# Nanobody design against an N-acetyltransferase domain

The target was an N-acetyltransferase domain-containing protein from Gammaproteobacteria.

Target sequence: MKAIDLPDGLGLRMETASDRPFISSLFHQVRSHFYLAEQESDYIHQVIDHQLELQTQGYGNQAPNAVSMIILKTGTPIGRIVLDFGNNIAHLLDIALIQEVRNKGYGTSVIQAIQHVAQKQMLPVGLSVEHQNPTAKSLYQTLGFRPVERTATHDFMMWYPIPC

Starting nanobody, numbered sequentially along the chain: EVQLVESGGGLVQAGESLRLSCAASGSISRFLLLGWYRQPPGKQREGVAAILRGDIIVYAESVKGRFAISKANAKNTVYLQMNSLRPEDTAVYYCKVGDDRPAYWGQGTQVTVSS

Here is the predicted structure of the unmutated complex.
């Protein structure tokens, strides 16, 4: 049995209760565009906090065996990933990095490590990306994910391990 | 339905070790998640260690290097070896197993670490 190996001082660990302030901050950073709306800042803050609560509850109902992990760079939290290793698909349910470290290849390295683990088990990797997030979609396409299903708000993308 | 029974908890001094066992009523080899979680007094339940897809191990940062999760498929048992225990490790420890269906939880075993 083996840990997920990551390059360049990157690491993964299970999320704990003490990570809640970091995760909340990360959630707000990813949703910073909500503050462009003509609404009070306190209201927007509450909307984003509610979305975090809904995401947490949704995983509990639909992916009860998902594991939330903190992405580290040299021991410092830089992001979060939520994984559900299913029977037929590894689901990457969420991945986010703090703004300061984006576009440095860290997201690529984390996803590639998941693909490597999935390859050893001949397990496809699936994820959903919002239609209005072309940067993430482009990254996933570069990593070999392809759209296989489209909903009103998201594309579902799949990466398949190489046979043999 | 799977039944889980945790054992091995107790009262120990800081620096000592305990080994927790989680005996399952059926085969554990099919489960996609085998894990240990804990609920400290007055706090929410949190993850401690997990085996994913029978092979991938993850830990909470506070327990890395001190705790070790393992399993014995032949005994339908998941283990948590807890070394160098600290008062902060005091909690009810729960075993969790899961597949594509809803997860199953044990009833918990108390671990108390006195200074």
């Amino acid at each position: 049995m083996k840990a997920i190996d990551l390059p360049d001082g990157l690491g993964l660990r299970m999320e704990t209760a003490s990570d809640r302030p970091f995760i909340s901050s990360l959630f707000h950073q990813v949703r910073s565009h909500f503050y462009l709306a003509e609404q009070e800042s306190d209201y927007i803050h509450q909307v984003i906090d509610h979305q975090l609560e809904l995401q947490t509850q949704g995983y509990g109902n639909q992916a009860p065996n998902a594991v939330s992990m903190i992405i580290l760079k040299t021991g410092t939290p830089i992001g979060r990933i939520v994984l559900d290793f299913g029977n037929n698909i590894a689901h990457l349910l969420d991945i986010a990095l703090i703004q300061e470290v984006r576009n440095k290849g860290y997201g690529t390295s984390v996803i590639q490590a998941i693909q490597h683990v999935a390859q050893k088990q001949m397990l496809p990797v699936g994820l959903s990306v919002e239609h209005q997030n072309p940067t993430a979609k482009s990254l996933y396409q570069t990593l070999g994910f392809r759209p296989v299903e489209r909903t009103a708000t998201h594309d579902f993308m799949m990466w398949y391990p190489i046979p043999c | 339905e799977v039944q889980l029974v945790e054992s091995g908890g107790g009262l120990v001094q800081a620096g000592e070790s305990l080994r927790l066992s989680c005996a399952a009523s059926g085969s554990i080899s099919r489960f996609l998640l085998l894990g240990w979680y804990r609920q400290p007094p007055g706090k929410q339940r949190e993850g401690v260690a997990a085996i994913l897809r029978g092979d991938i191990i993850v830990y909470a940062e506070s327990v890395k290097g001190r705790f070790a999760i393992s399993k014995a498929n032949a005994k339908n048992t998941v283990y948590l070896q807890m070394n160098s225990l600290r008062p902060e490790d005091t909690a009810v420890y729960y075993c969790k197993v899961g597949d594509d269906r809803p997860a199953y939880w044990g009833q918990g075993t108390q671990v108390t670490v006195s200074s």

Nothing was measured in a lab: every structure and outcome was a computational prediction.

## The CDR loops and neighbouring residues

G98T, in the binder's CDR3, was predicted to impair binding relative to the starting design, which served as the reference. Glycine had only grazed target N65, whereas threonine hydrogen-bonded to it. However, binder K96 and D100 lost their bonds to the target backbone at P64 and N87, suggesting that the added side chain disturbed the loop.

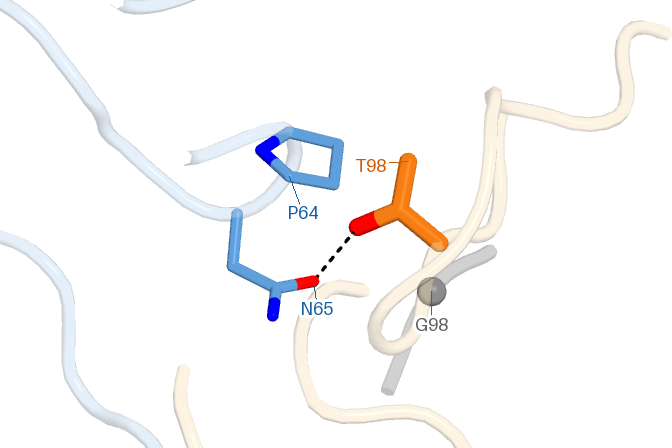
G98T beside target P64 and N65, with the old residue gray, the new one orange and the target blue. Each close-up shows one of several predicted models, with close polar atoms joined by dashes; the text counts only contacts that most of the models share.

With L52W in CDR2, predicted affinity fell sharply. Leucine had rested against the hydrophobic target residues V67 and F85. The mutant could not be placed reliably, so crowding by the bulky indole was only a plausible explanation.

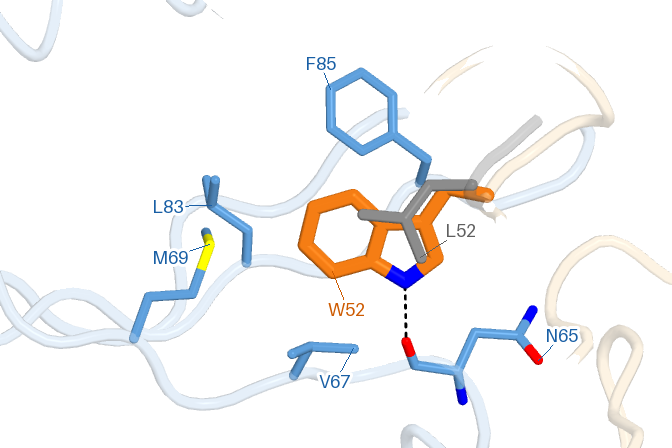
L52W with target V67, M69 and F85.

L33F/R53K/Y59L, spanning CDR1 and CDR2, made the modelled interaction much weaker. In the reference, binder L33 touched target N65, and binder Y59 paired backbones with target M14. Binder R53 lay against target F85, Q121 and L123 while hydrogen-bonding to G86, N87 and Q121. No dependable complex emerged, and no single mutation could be blamed.

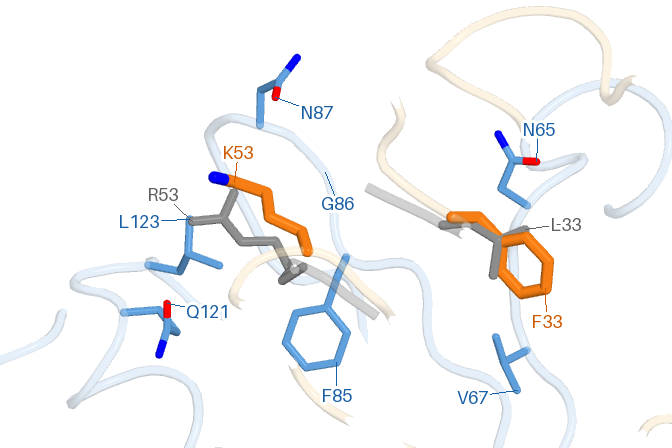
R53K and L33F with target N65, F85, N87 and Q121.

Predicted affinity was lower for A103G in CDR3. Alanine had lightly brushed target P64 and N65, and glycine brushed only N65. Although binder K96 and P102 gained contacts there, binder Y37 left target M14, and binder D100 lost its bond to the target N87 backbone. Glycine may have loosened the loop.

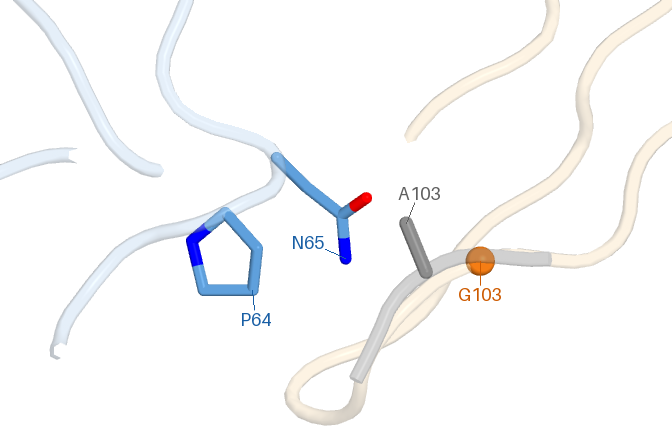
A103G near target P64 and N65.

The CDR2 mutation Y59V also lowered predicted affinity. Valine preserved the main-chain hydrogen bond with target M14, so the contacts did not explain the loss.

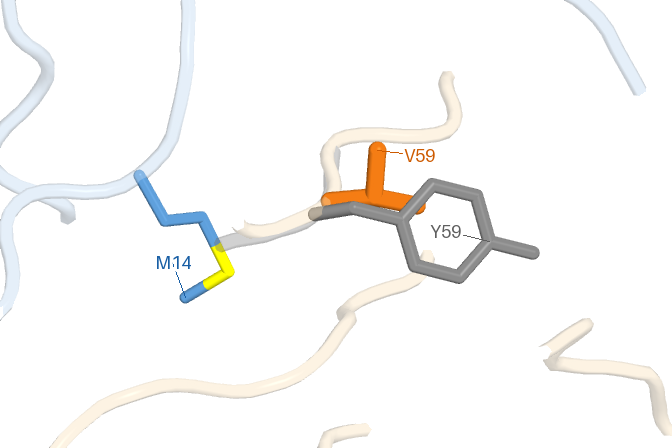
Y59V beside target M14.

## CDR1 and CDR3 around target N65 and N87

D100E, in CDR3, left predicted affinity essentially unchanged and was not retained. Like aspartate, glutamate lay against target N87 and hydrogen-bonded to its backbone. The site apparently tolerated a longer side chain that still ended in a carboxylate.

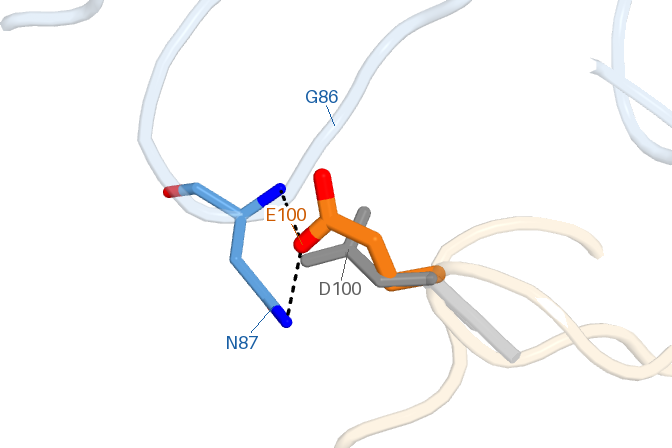
D100E with target G86 and N87.

The modelled interaction got weaker with L32I in CDR1. Leucine had covered target G86 and N87, while isoleucine shifted to F85 and G86. As the two side chains are isomers, shape and the lost N87 contact were likelier causes than hydrophobicity.

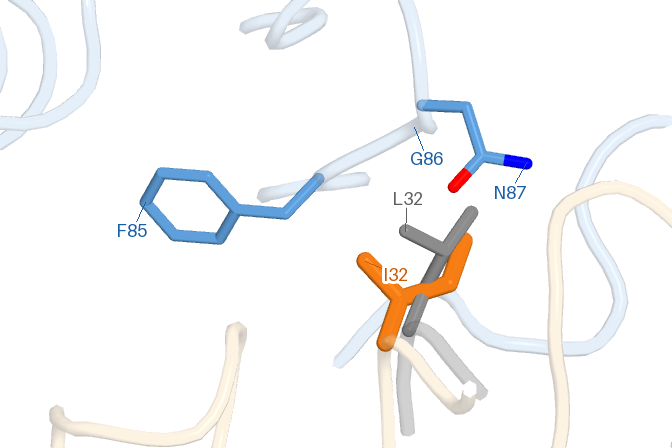
L32I with target F85, G86 and N87.

Next door, L33V was predicted to impair binding severely. Leucine had leaned on target N65, and the mutant had no trustworthy binding geometry. Valine, shorter and branched nearer the backbone, may have been unable to fill the same space.

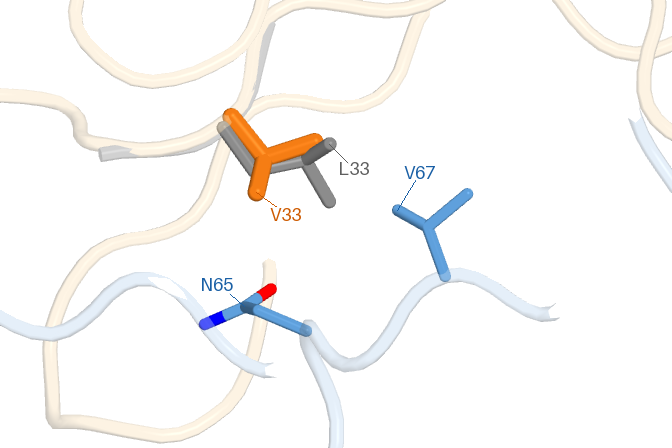
L33V near target N65 and V67.

D100G brought a steep fall in predicted affinity. It removed the side chain from a residue that had engaged target N87, and it probably made CDR3 more flexible. The resulting complex was too uncertain to interpret.

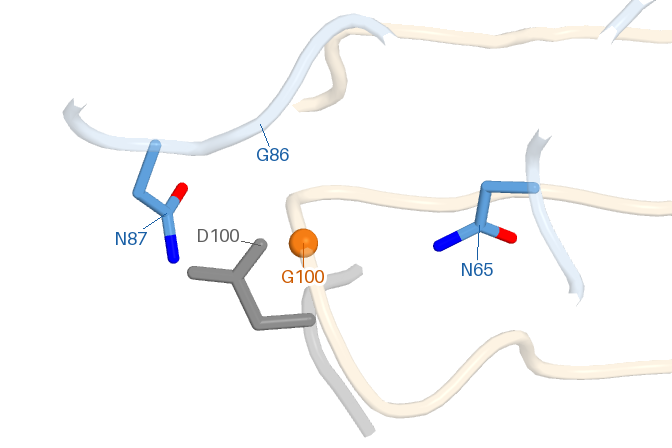
D100G with target N65, G86 and N87.

Predicted affinity was also far lower with D100T. Threonine lost both the packing and the hydrogen bond at target N87 and merely skimmed N65. A small polar group seemed a poor substitute for the carboxylate.

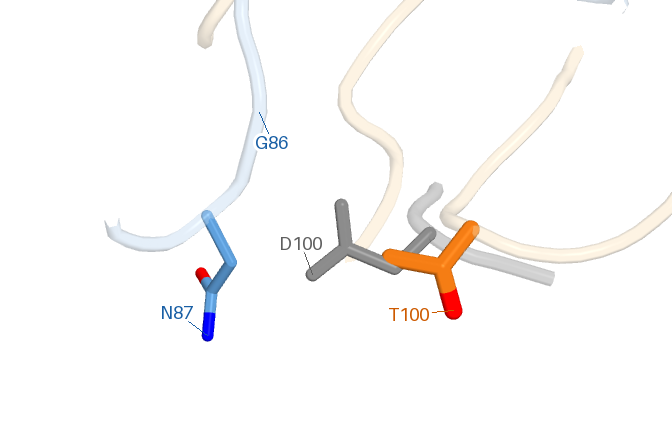
D100T near target G86 and N87.

L32V was predicted to improve binding and became the reference. Valine reached target F85, as isoleucine had, but kept both G86 and N87. The backbone of binder P102 also gained a hydrogen bond to target N65. The smaller side chain may have let both loops settle more closely.

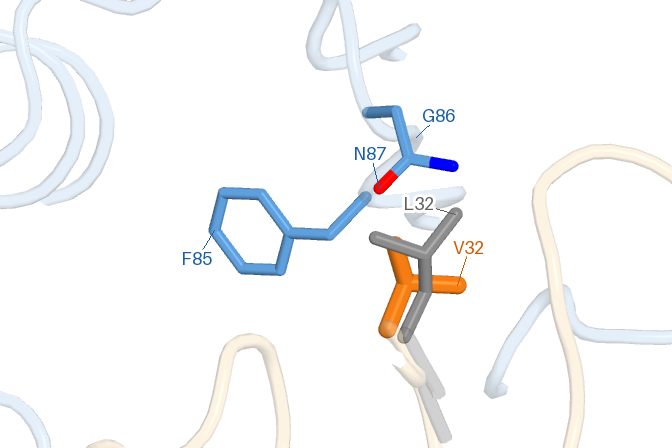
L32V with target F85, G86 and N87.

On this background, D100H made the modelled interaction far weaker. Aspartate had touched target G86 and N87, bonding to the backbone and side chain of N87. Histidine instead bonded to target D84 and the Q62 backbone and touched A63, while binder R101 met target P64. These new contacts apparently could not make up for leaving N87.

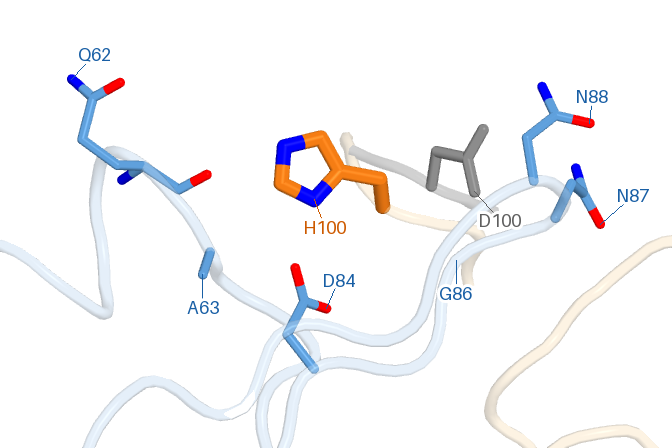
D100H with target Q62, A63, D84 and N87.

## The loops around target F85 and the Q121 helix

Predicted affinity rose with V32N/D55V/P102Q, one mutation in each CDR, and this mutant became the reference. Binder N32 kept valine's packing on target F85 to N87 and added a hydrogen bond to the F85 backbone, a natural partner for an amide. Binder Q102 kept the main-chain bond to target N65.

Binder V55 made only glancing contacts, and both it and binder I57 lost backbone pairing with target K2. Elsewhere, binder R30 gained a bond to target N87. The new bond from N32 may have helped, but no mutant isolated it.

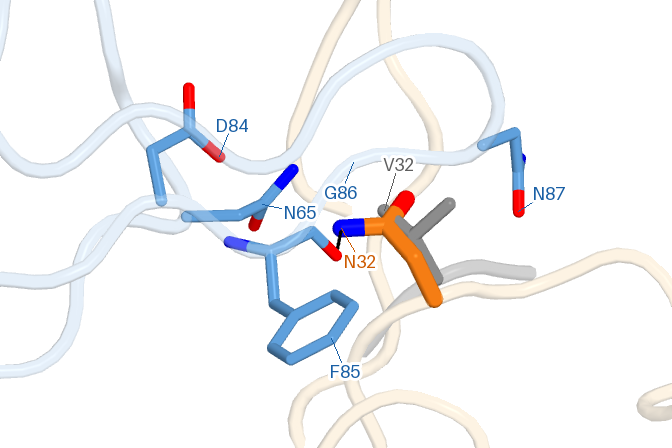
V32N with target F85, G86 and N87.

Adding D99T in CDR3 strengthened the modelled interaction, and it was carried into the reference. Aspartate had bonded through its backbone to target N65, whereas threonine bonded to target N87. Binder N32 exchanged its bond to target F85 for bonds to G86 and N87, binder L52 reached target M69, and binder R30 lost its bond. The benefit may have come from this wider rearrangement.

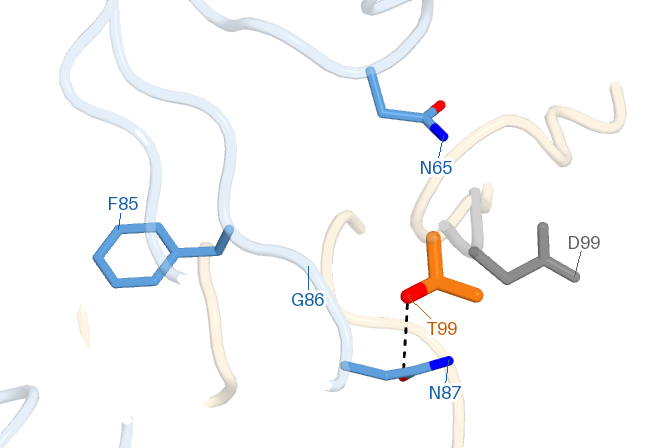
D99T with target N65, G86 and N87.

R53M, in CDR2, made no appreciable difference to predicted affinity and was not kept. Methionine gave up arginine's hydrogen bonds to target G86 and Q121, but still lay against F85, Q121 and L123 and also reached V117. With nearby bonds both gained and lost, the result suggested that packing by a long, flexible chain supplied much of this position's value.

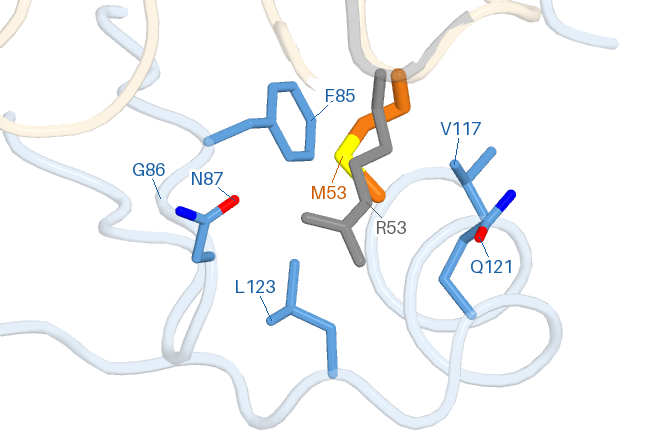
R53M with target F85, V117, Q121 and L123.

Predicted affinity fell with D100Y. Tyrosine retained the main-chain bond to target N65 but lost aspartate's contacts with N87, and binder R53 lost its bond to target G86. This again pointed to a preference for an acidic residue facing N87.

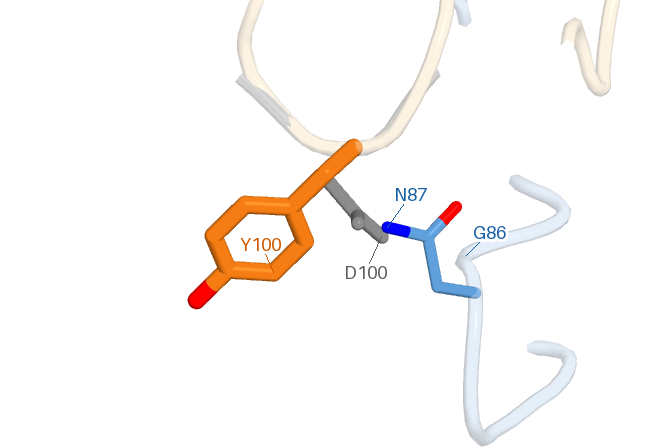
D100Y near target G86 and N87.

R53Y was predicted to impair binding. Tyrosine kept contact with target F85 and L123 and the bond to the G86 backbone, but left Q121 for A90. Binder I56 also came away from target F85. Since methionine had stayed against Q121, the rigid ring may have fitted this helix surface less well.

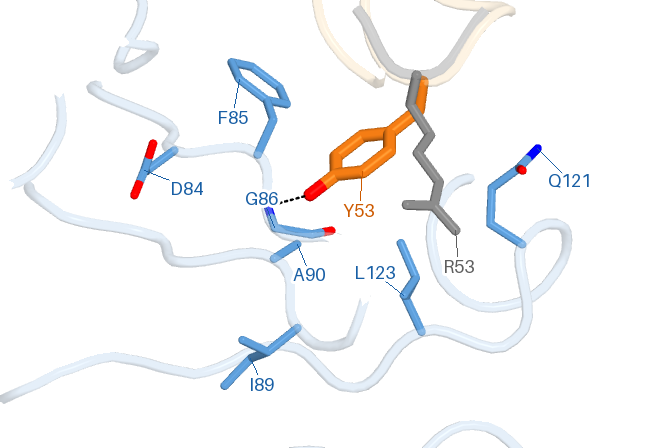
R53Y with target F85, A90, Q121 and L123.

The modelled interaction was weaker for R53Y/I57F/D100Y than for the reference. Binder Y53 again left target Q121, now bonding to the D84 backbone, and binder Y100 touched target G86 and N87 without hydrogen bonds. Binder F57, in CDR2, extended its position's packing from target M1 to K2, while binder N32 lost its bonds to target G86 and N87. Each tyrosine had been unfavorable alone, and the effect of I57F remained unresolved.

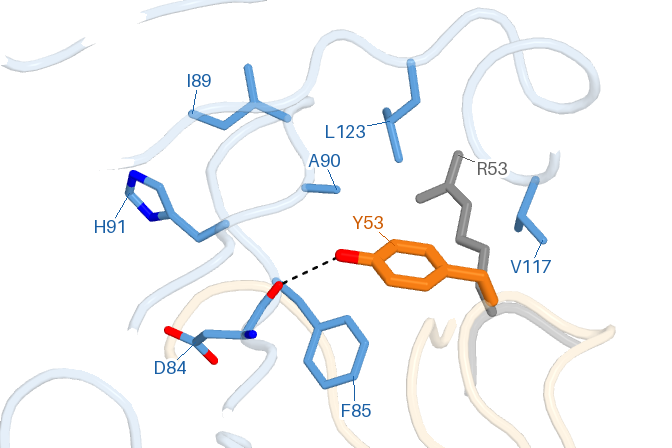
R53Y in the triple mutant, with target D84, F85, A90 and L123.

## The interface as a whole

The best design carried L32N/D55V/D99T/P102Q. Its interface was modelled with confidence, and its predicted affinity was far higher than that of the starting nanobody.

Final sequence: EVQLVESGGGLVQAGESLRLSCAASGSISRFNLLGWYRQPPGKQREGVAAILRGVIIVYAESVKGRFAISKANAKNTVYLQMNSLRPEDTAVYYCKVGTDRQAYWGQGTQVTVSS

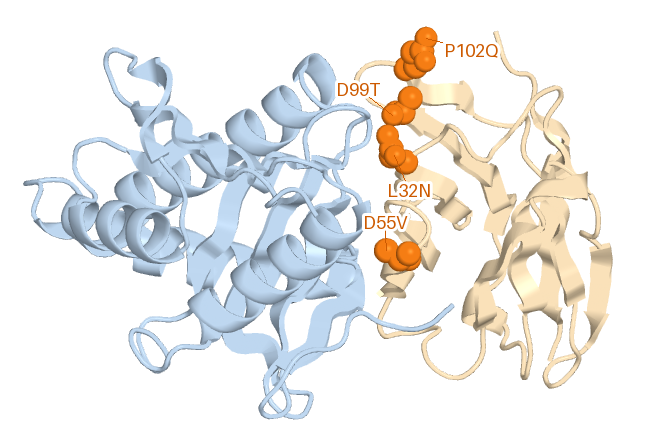
The final complex, with the target pale blue, the binder pale orange and the side chains that differ from the start as orange spheres.

The predictions favored a binder that surrounded target F85 to N87 with close packing and hydrogen bonds. At binder position 100 this meant aspartate or glutamate, rather than glycine, threonine, histidine or tyrosine. Threonine was preferred to aspartate at 99. Position 32 suited a compact residue: valine, or asparagine, which was introduced only alongside other mutations.

In CDR2, the predictions favored leucine over tryptophan at 52, facing target V67, M69 and F85. At binder position 53, flexible arginine or methionine against target Q121 and L123 fared better than tyrosine. Binder Y37, A50 and V58 covered target M14, though they were never varied.

The models also favored keeping binder L33, Y59, G98 and A103, even where their side-chain contacts looked minor. Above all, they argued against mutations that gained contacts elsewhere while giving up the hold of binder residue 100 on target N87.